Student: The target is a ribosomal protein S18 acetylase RimI-like enzyme from Actinomycetes: METTPAAAPPLRLVPMTDEEYAPRRAAMIEAHAQGVAAAGGLPVDETRQASERQSDELLPQGVQTPDMLLFLGMVAEQSVGWLWIGLPRTPDRPEMAWIYYVAVDPGHRAKGYGRALLLAAERELTRRGVPRLGLNVYGHNTVAIGLYQSLGFEVTAQQMAKPLPEA

The starting nanobody is: DVQLQESGGGSVQAGGSLTLSCTASGLSVSFQPMGWYRQAPGKERELIATIFGRDVANYKDSVQGRFIITRDNTGDNTKSTVTLQMNRLKPEDTAVYYCNTENLWGPKQTWGQGTRVTVSS

Here is the predicted structure of the unmutated complex.
Amino acid sequence: METTPAAAPPLRLVPMTDEEYAPRRAAMIEAHAQGVAAAGGLPVDETRQASERQSDELLPQGVQTPDMLLFLGMVAEQSVGWLWIGLPRTPDRPEMAWIYYVAVDPGHRAKGYGRALLLAAERELTRRGVPRLGLNVYGHNTVAIGLYQSLGFEVTAQQMAKPLPEA
Amino acid sequence: DVQLQESGGGSVQAGGSLTLSCTASGLSVSFQPMGWYRQAPGKERELIATIFGRDVANYKDSVQGRFIITRDNTGDNTKSTVTLQMNRLKPEDTAVYYCNTENLWGPKQTWGQGTRVTVSS
């Protein structure tokens, strides 16, 4: 009698500890700063300092900061990535959660875990009664844009530019 | 915390010009995008011009070629002044104009108090 293969375990979101966040913080800040610098034509080193300062202002109590959800993505007992979500908190967007950062761990890329992380986040936010989820992505990040569109994210605003010929 | 101070509104006849100014103050505010929105009576607030970094500017089609956004930052990156030069004004440009900036990580926005622009025919 042949049995069917066991289904792959689903991705679970597990709250991060400060000890788990600490080694991931620098890579997050660098990735964010590179995106900002590229989009704005800004110096990377100064942008890194600004990105770091503002992330610290958003997380004054680290992983314990109220209304900020920092999760490891776990498949079985293995971390495959992580994300940082803010619960709805701004008066002008009162029912929208926000993805501040999402990353697949380097050894786990190209295995669908980015999608799995985002779907797990959607389930968690739905469980909490959150009706909308937003994010910002810069236009040069075509891989991330493709993923978000495949999950049903729609552009609500877009900035576009082109170089003009030199005279 | 970022603070915004707007100035420069007023009344002008069609074809005229006005300049709006907005100074943002705060740590690292020079790295944040800044922009101008407007809200005409009975309409939703609309984004009309943005500037990111020193000079990456974008415009809504209805103001392209007539409005110019520019930006001047202090060397310590704690103040940023954006200027919206509005030329060839039309009665449909009548609105309350709001300066805006966003945190680099989003989604928190900071808004100016609004400044009224009236364009009479």

Tutor: All structures and outcomes here are computed, and none is confirmed by experiment.

Student: Numbering each chain sequentially, the binder's F31, in CDR1, rests against target L42, E46, T47 and A50. True or false: F31M weakens predicted binding.

Tutor: False, predicted binding strengthens, and this becomes the working design. M31 keeps those contacts except T47. A flexible hydrophobic chain may fit this surface more easily than a rigid ring.

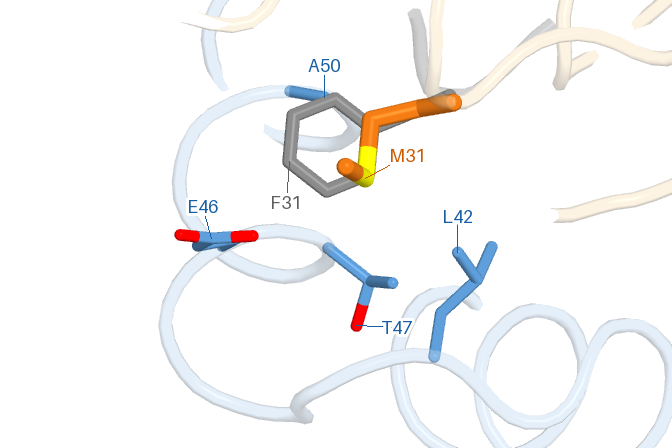
F31M beside target L42, E46, T47 and A50, with the old side chain gray, the new one orange and target residues blue. Only one of the repeated predictions is pictured each time, with dashes for its possible hydrogen bonds; the text follows the consensus of the predictions, so the two can differ.

Student: CDR3's L104 touches target V36, A50 and Q54, and its backbone hydrogen-bonds to H32 and Q54. Would L104T be considered affinity-maturing?

Tutor: No, it sharply erodes predicted affinity. T104 keeps H32 and V36 and still hydrogen-bonds to Q54, but loses the packing against A50 and Q54. A new backbone bond from binder G106 to target Y100 apparently cannot compensate in this setting.

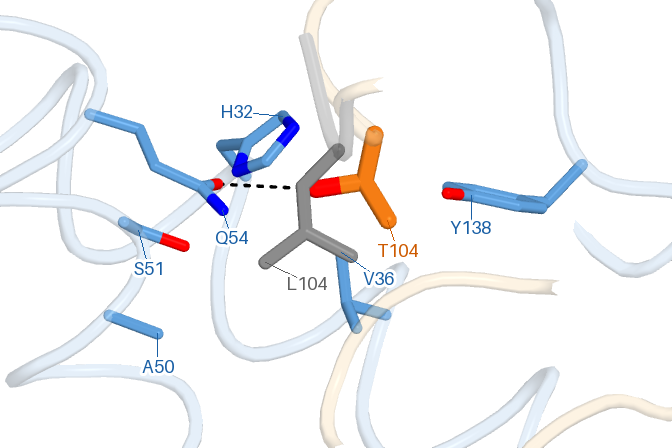
L104T with target H32, V36, A50 and Q54.

Student: CDR1's S28 touches target A50 and hydrogen-bonds to R53. Tell me whether S28Y gains or loses affinity.

Tutor: Neither; predicted affinity holds about level, so S28 stays. The tyrosine lies against Q49, A50 and R53 and bonds to Q49, perhaps just offsetting the lost R53 bond.

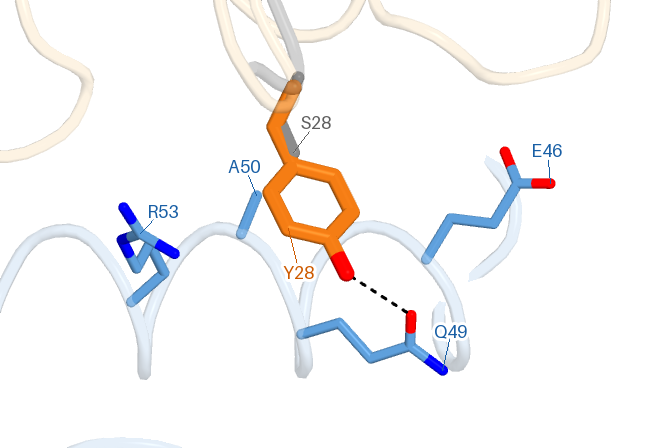
S28Y with target Q49, A50 and R53.

Student: Binder N58 touches target Q159, N103 grazes Q54, and G106 grazes W98 and Y100. Binder W105 nestles among target M28, H32, S51, Q54, S55, L58, W84 and Y100, hydrogen-bonding to S51 and W98. With N58Y+N103Y+W105T+G106M, does the binder become less sticky?

Tutor: Yes, it is predicted to be far less sticky, with no reliable bound arrangement. Threonine probably cannot fill the tryptophan's pocket, though these substitutions cannot be judged separately.

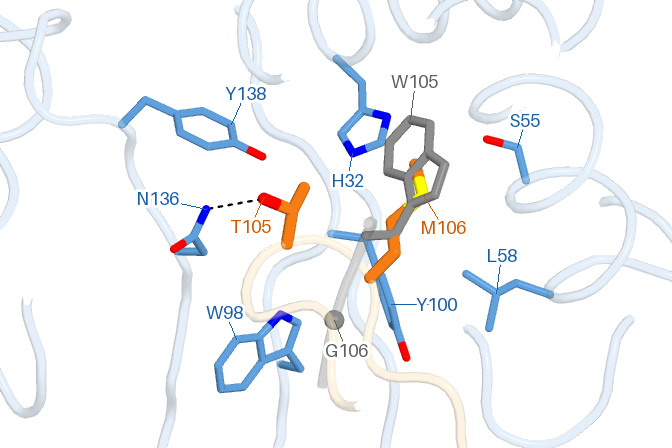
W105T+G106M with target H32, L58, W98 and Y100.

Student: Binder G53 only brushes target G40 and L42, as A57 does M160, N103 does Q54 and K108 does T90. Is G53K+A57L+N103Y+K108R predicted to strengthen or weaken binding?

Tutor: It is predicted to weaken it greatly. K53 meets target L42, Y103 reaches Q54, E57 and L58, and R108 meets L58. But the binder shifts, parting its F52 from target V36 and A39 and its T50 from Q159. The added bulk may displace CDR2.

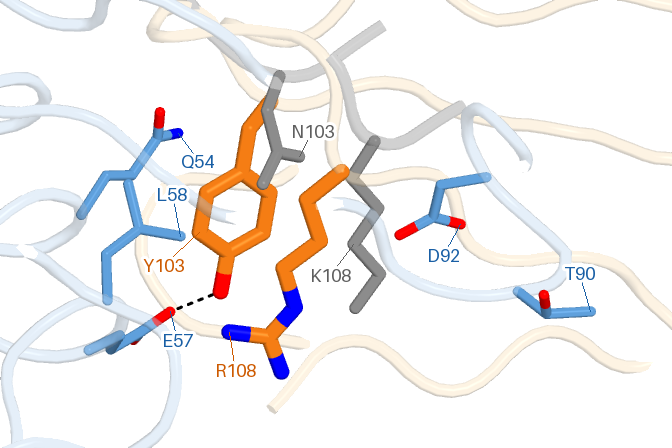
N103Y+K108R with target Q54, E57, L58 and T90.

Student: CDR3's G106 lies lightly against target W98 and Y100. True or false: G106V makes a weaker binder.

Tutor: True, the computed binding is weaker. Valine packs against both rings, but binder F52, P107 and W111 lose contacts with target Y138, Y100 and D92, respectively. The loop may need glycine's small size or flexibility.

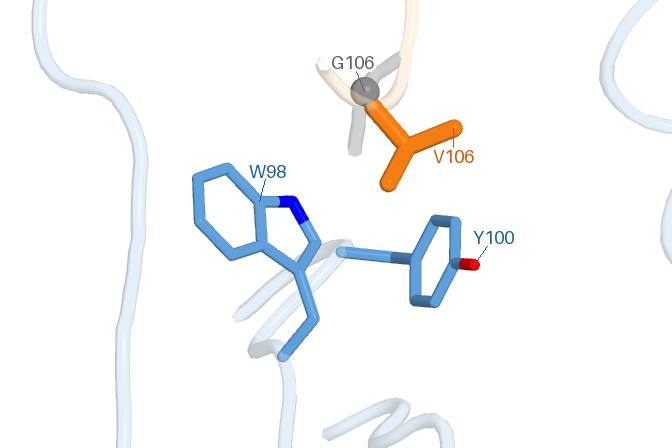
G106V with target W98 and Y100.

Student: CDR2's A57 scarcely reaches target M160. Would A57I count as affinity-maturing?

Tutor: Yes, it improves predicted affinity and joins F31M in the working design. I57 has no lasting contact with the target, so the contacts don't explain the gain.

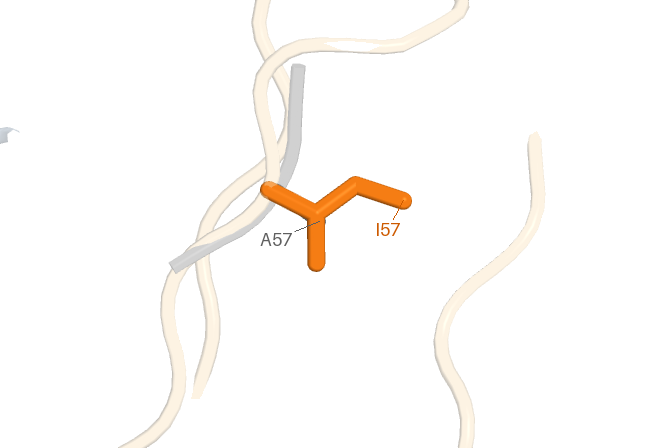
A57I, with no target residue near enough to draw.

Student: CDR3's N103 now hydrogen-bonds to target Q54. Tell me whether N103Y alone gains or loses affinity.

Tutor: Neither; modelled affinity hardly moves, and N103 stays. Tyrosine rests on target Q54 and L58 and bonds to E57 instead, which looks like an even trade.

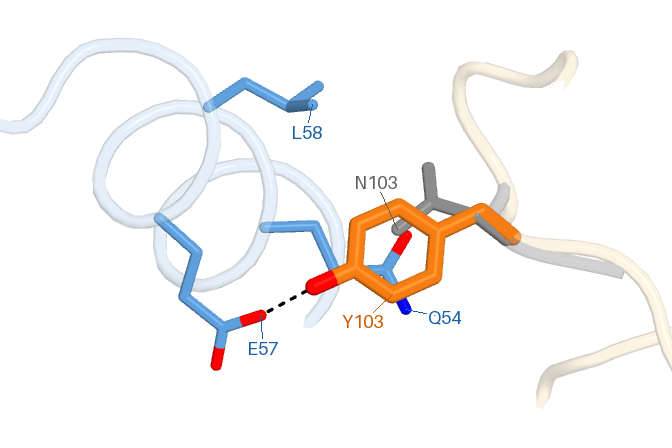
N103Y with target Q54, E57 and L58.

Student: CDR2's T50 just grazes target Q159. With T50V, does the binder become less sticky?

Tutor: No, it is predicted to be about equally sticky, so T50 stays. Valine sits more closely against Q159, but is much the same shape as threonine, which may be why little changes.

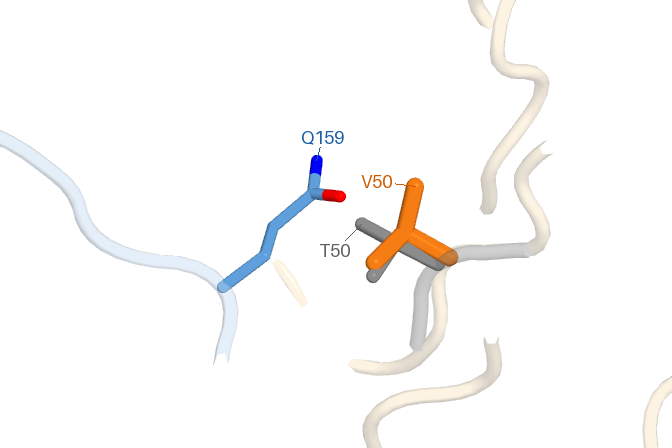
T50V with target Q159.

Student: Binder L27 touches target R53, and S28 touches A50. Binder F52 covers target V36, A39, G40, L42 and Y138, while P107 lies against R93, W98 and Y100. Is L27R+S28G+F52A+P107N predicted to strengthen or weaken binding?

Tutor: It is predicted to weaken it. N107 gains a hydrogen bond to target Y100, but G28 and A52 make only faint contact, and R27 brings positive charge near target R53. Lost packing and repulsion could both contribute.

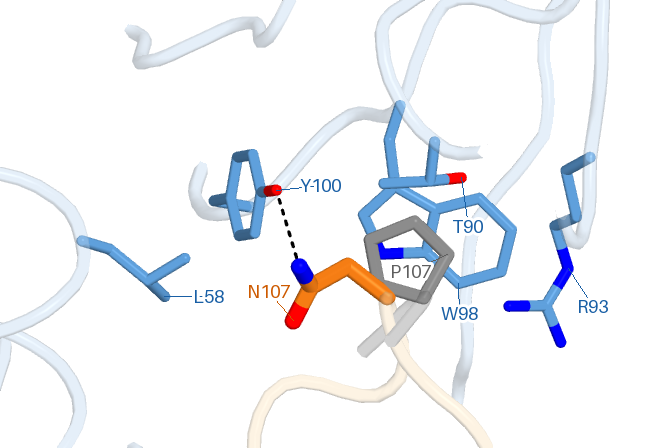
P107N with target R93, W98 and Y100.

Student: Binder T50 grazes target Q159, and G53 grazes G40 and L42. Binder N58 touches Q159 and bonds to the M160 backbone, and P107 contacts R93, W98 and Y100. True or false: T50P+G53S+N58Q+P107S makes a weaker binder.

Tutor: True, predicted binding falls. P50 meets target Q159, and S53 and S107 bond to G40 and Y100, respectively. However, Q58 loses the M160 bond and S107 loses R93. Those losses may outweigh the gains, though no single cause is isolated.

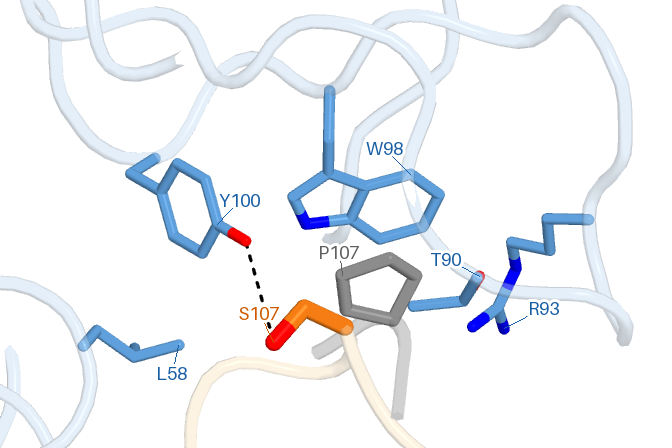
P107S with target R93, W98 and Y100.

Student: CDR2's F52 spans target V36, A39, G40, L42 and Y138. Would F52I be an affinity-maturing change?

Tutor: No, it erodes predicted affinity. Isoleucine touches only G40 and Q159, and binder L104 slips off target V36. This largely nonpolar patch seems to suit a broad ring.

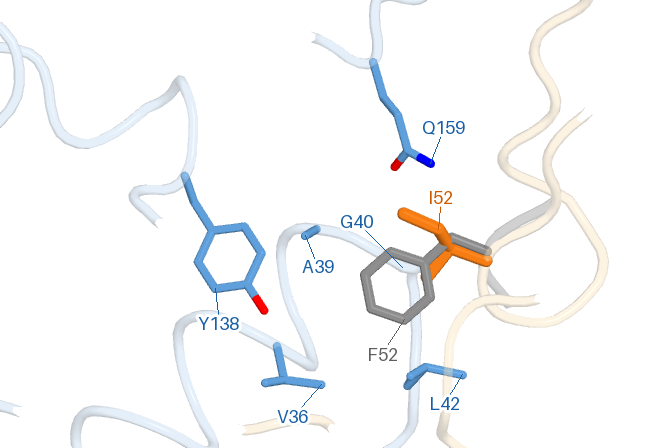
F52I with target V36, A39, G40, L42, Y138 and Q159.

Student: In CDR2, G53 brushes target G40 and L42, R54 has no stable partner, V56 rests on G40, and N58 contacts Q159 and M160. Tell me whether G53K+R54I+V56I+N58L gains or loses affinity.

Tutor: It loses much of its predicted affinity, and no dependable complex emerges. Both mutants containing G53K fare badly, so lysine may crowd the target, but it never appears alone.

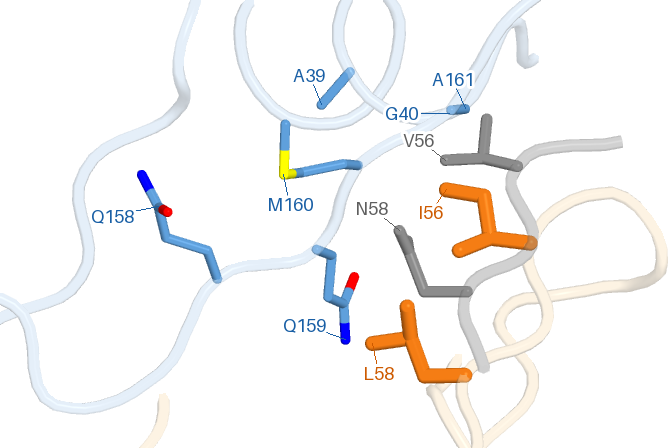
V56I+N58L with target G40, Q159 and M160.

Student: CDR1's M31 currently touches target L42, E46, T47 and A50. With M31A, does the binder become less sticky?

Tutor: Yes, it is expected to be less sticky. Alanine hardly reaches this patch, despite binder S30 gaining a bond to target E46. Methionine probably offers the reach that alanine lacks and the flexibility that phenylalanine lacks.

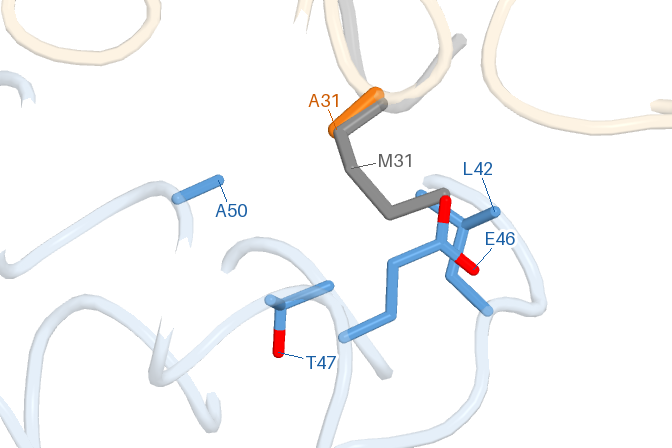
M31A with target L42, E46, T47 and A50.

Student: Binder S28 touches target A50, E102 grazes R93, N103 bonds to Q54, and L104 contacts H32, V36, A50 and Q54. Is S28Y+E102R+N103A+L104T predicted to strengthen or weaken binding?

Tutor: It is predicted to strengthen it, and all four substitutions enter the working design. Y28 covers target Q49, A50 and R53, T104 bonds to H32 and Q54, and R102 and A103 make no steady contact. Binder W105 gains target I29 and a bond to the Y100 backbone, while binder Q32 and N58 lose hydrogen bonds. On an earlier design, S28Y alone was neutral and L104T very unfavorable, so context matters. Perhaps the altered CDR3 seats W105 better.

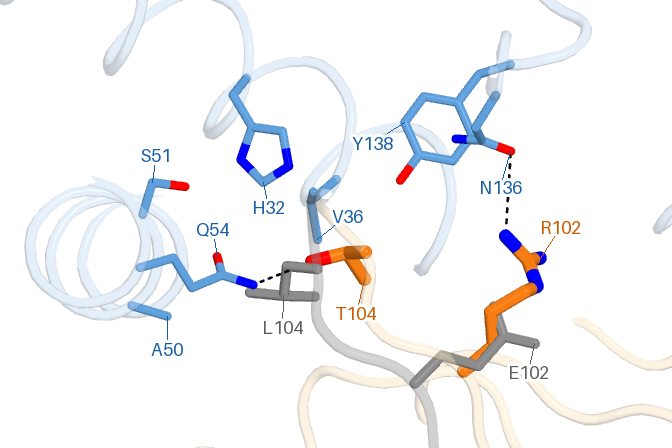
L104T+E102R with target H32, V36, A50 and Q54.

Student: Which design is best overall?

Tutor: That one, S28Y+F31M+A57I+E102R+N103A+L104T, with predicted binding far stronger than at the start: DVQLQESGGGSVQAGGSLTLSCTASGLYVSMQPMGWYRQAPGKERELIATIFGRDVINYKDSVQGRFIITRDNTGDNTKSTVTLQMNRLKPEDTAVYYCNTRATWGPKQTWGQGTRVTVSS

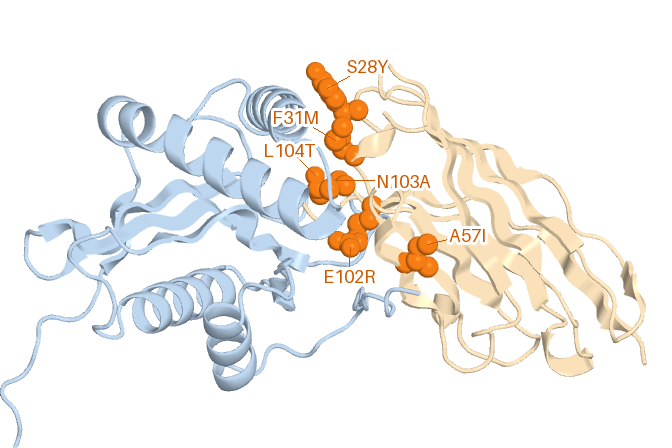
The final complex, with the target pale blue, the binder pale orange and the substituted side chains as orange spheres.

Student: What does this target want from a binder?

Tutor: The predictions favor a large aromatic at binder position 105, in the pocket lined by target M28, I29, H32, L58, W84 and Y100, though W105 is never substituted alone. They favor phenylalanine at 52 over target V36, A39, G40 and Y138, and methionine at 31 against L42 and E46. Binder L27 and Y28 cover target R53, although serine also serves at 28. Isoleucine is preferred to alanine at 57, for unclear reasons.

In CDR3, the predictions favor keeping G106 and, less certainly, P107 beside target W98. Threonine at 104 is favored only in company with the accompanying substitutions. They argue against shrinking binder residues 31 or 52, putting valine at 106 and, tentatively, placing lysine at 53 or positive charge beside target R53.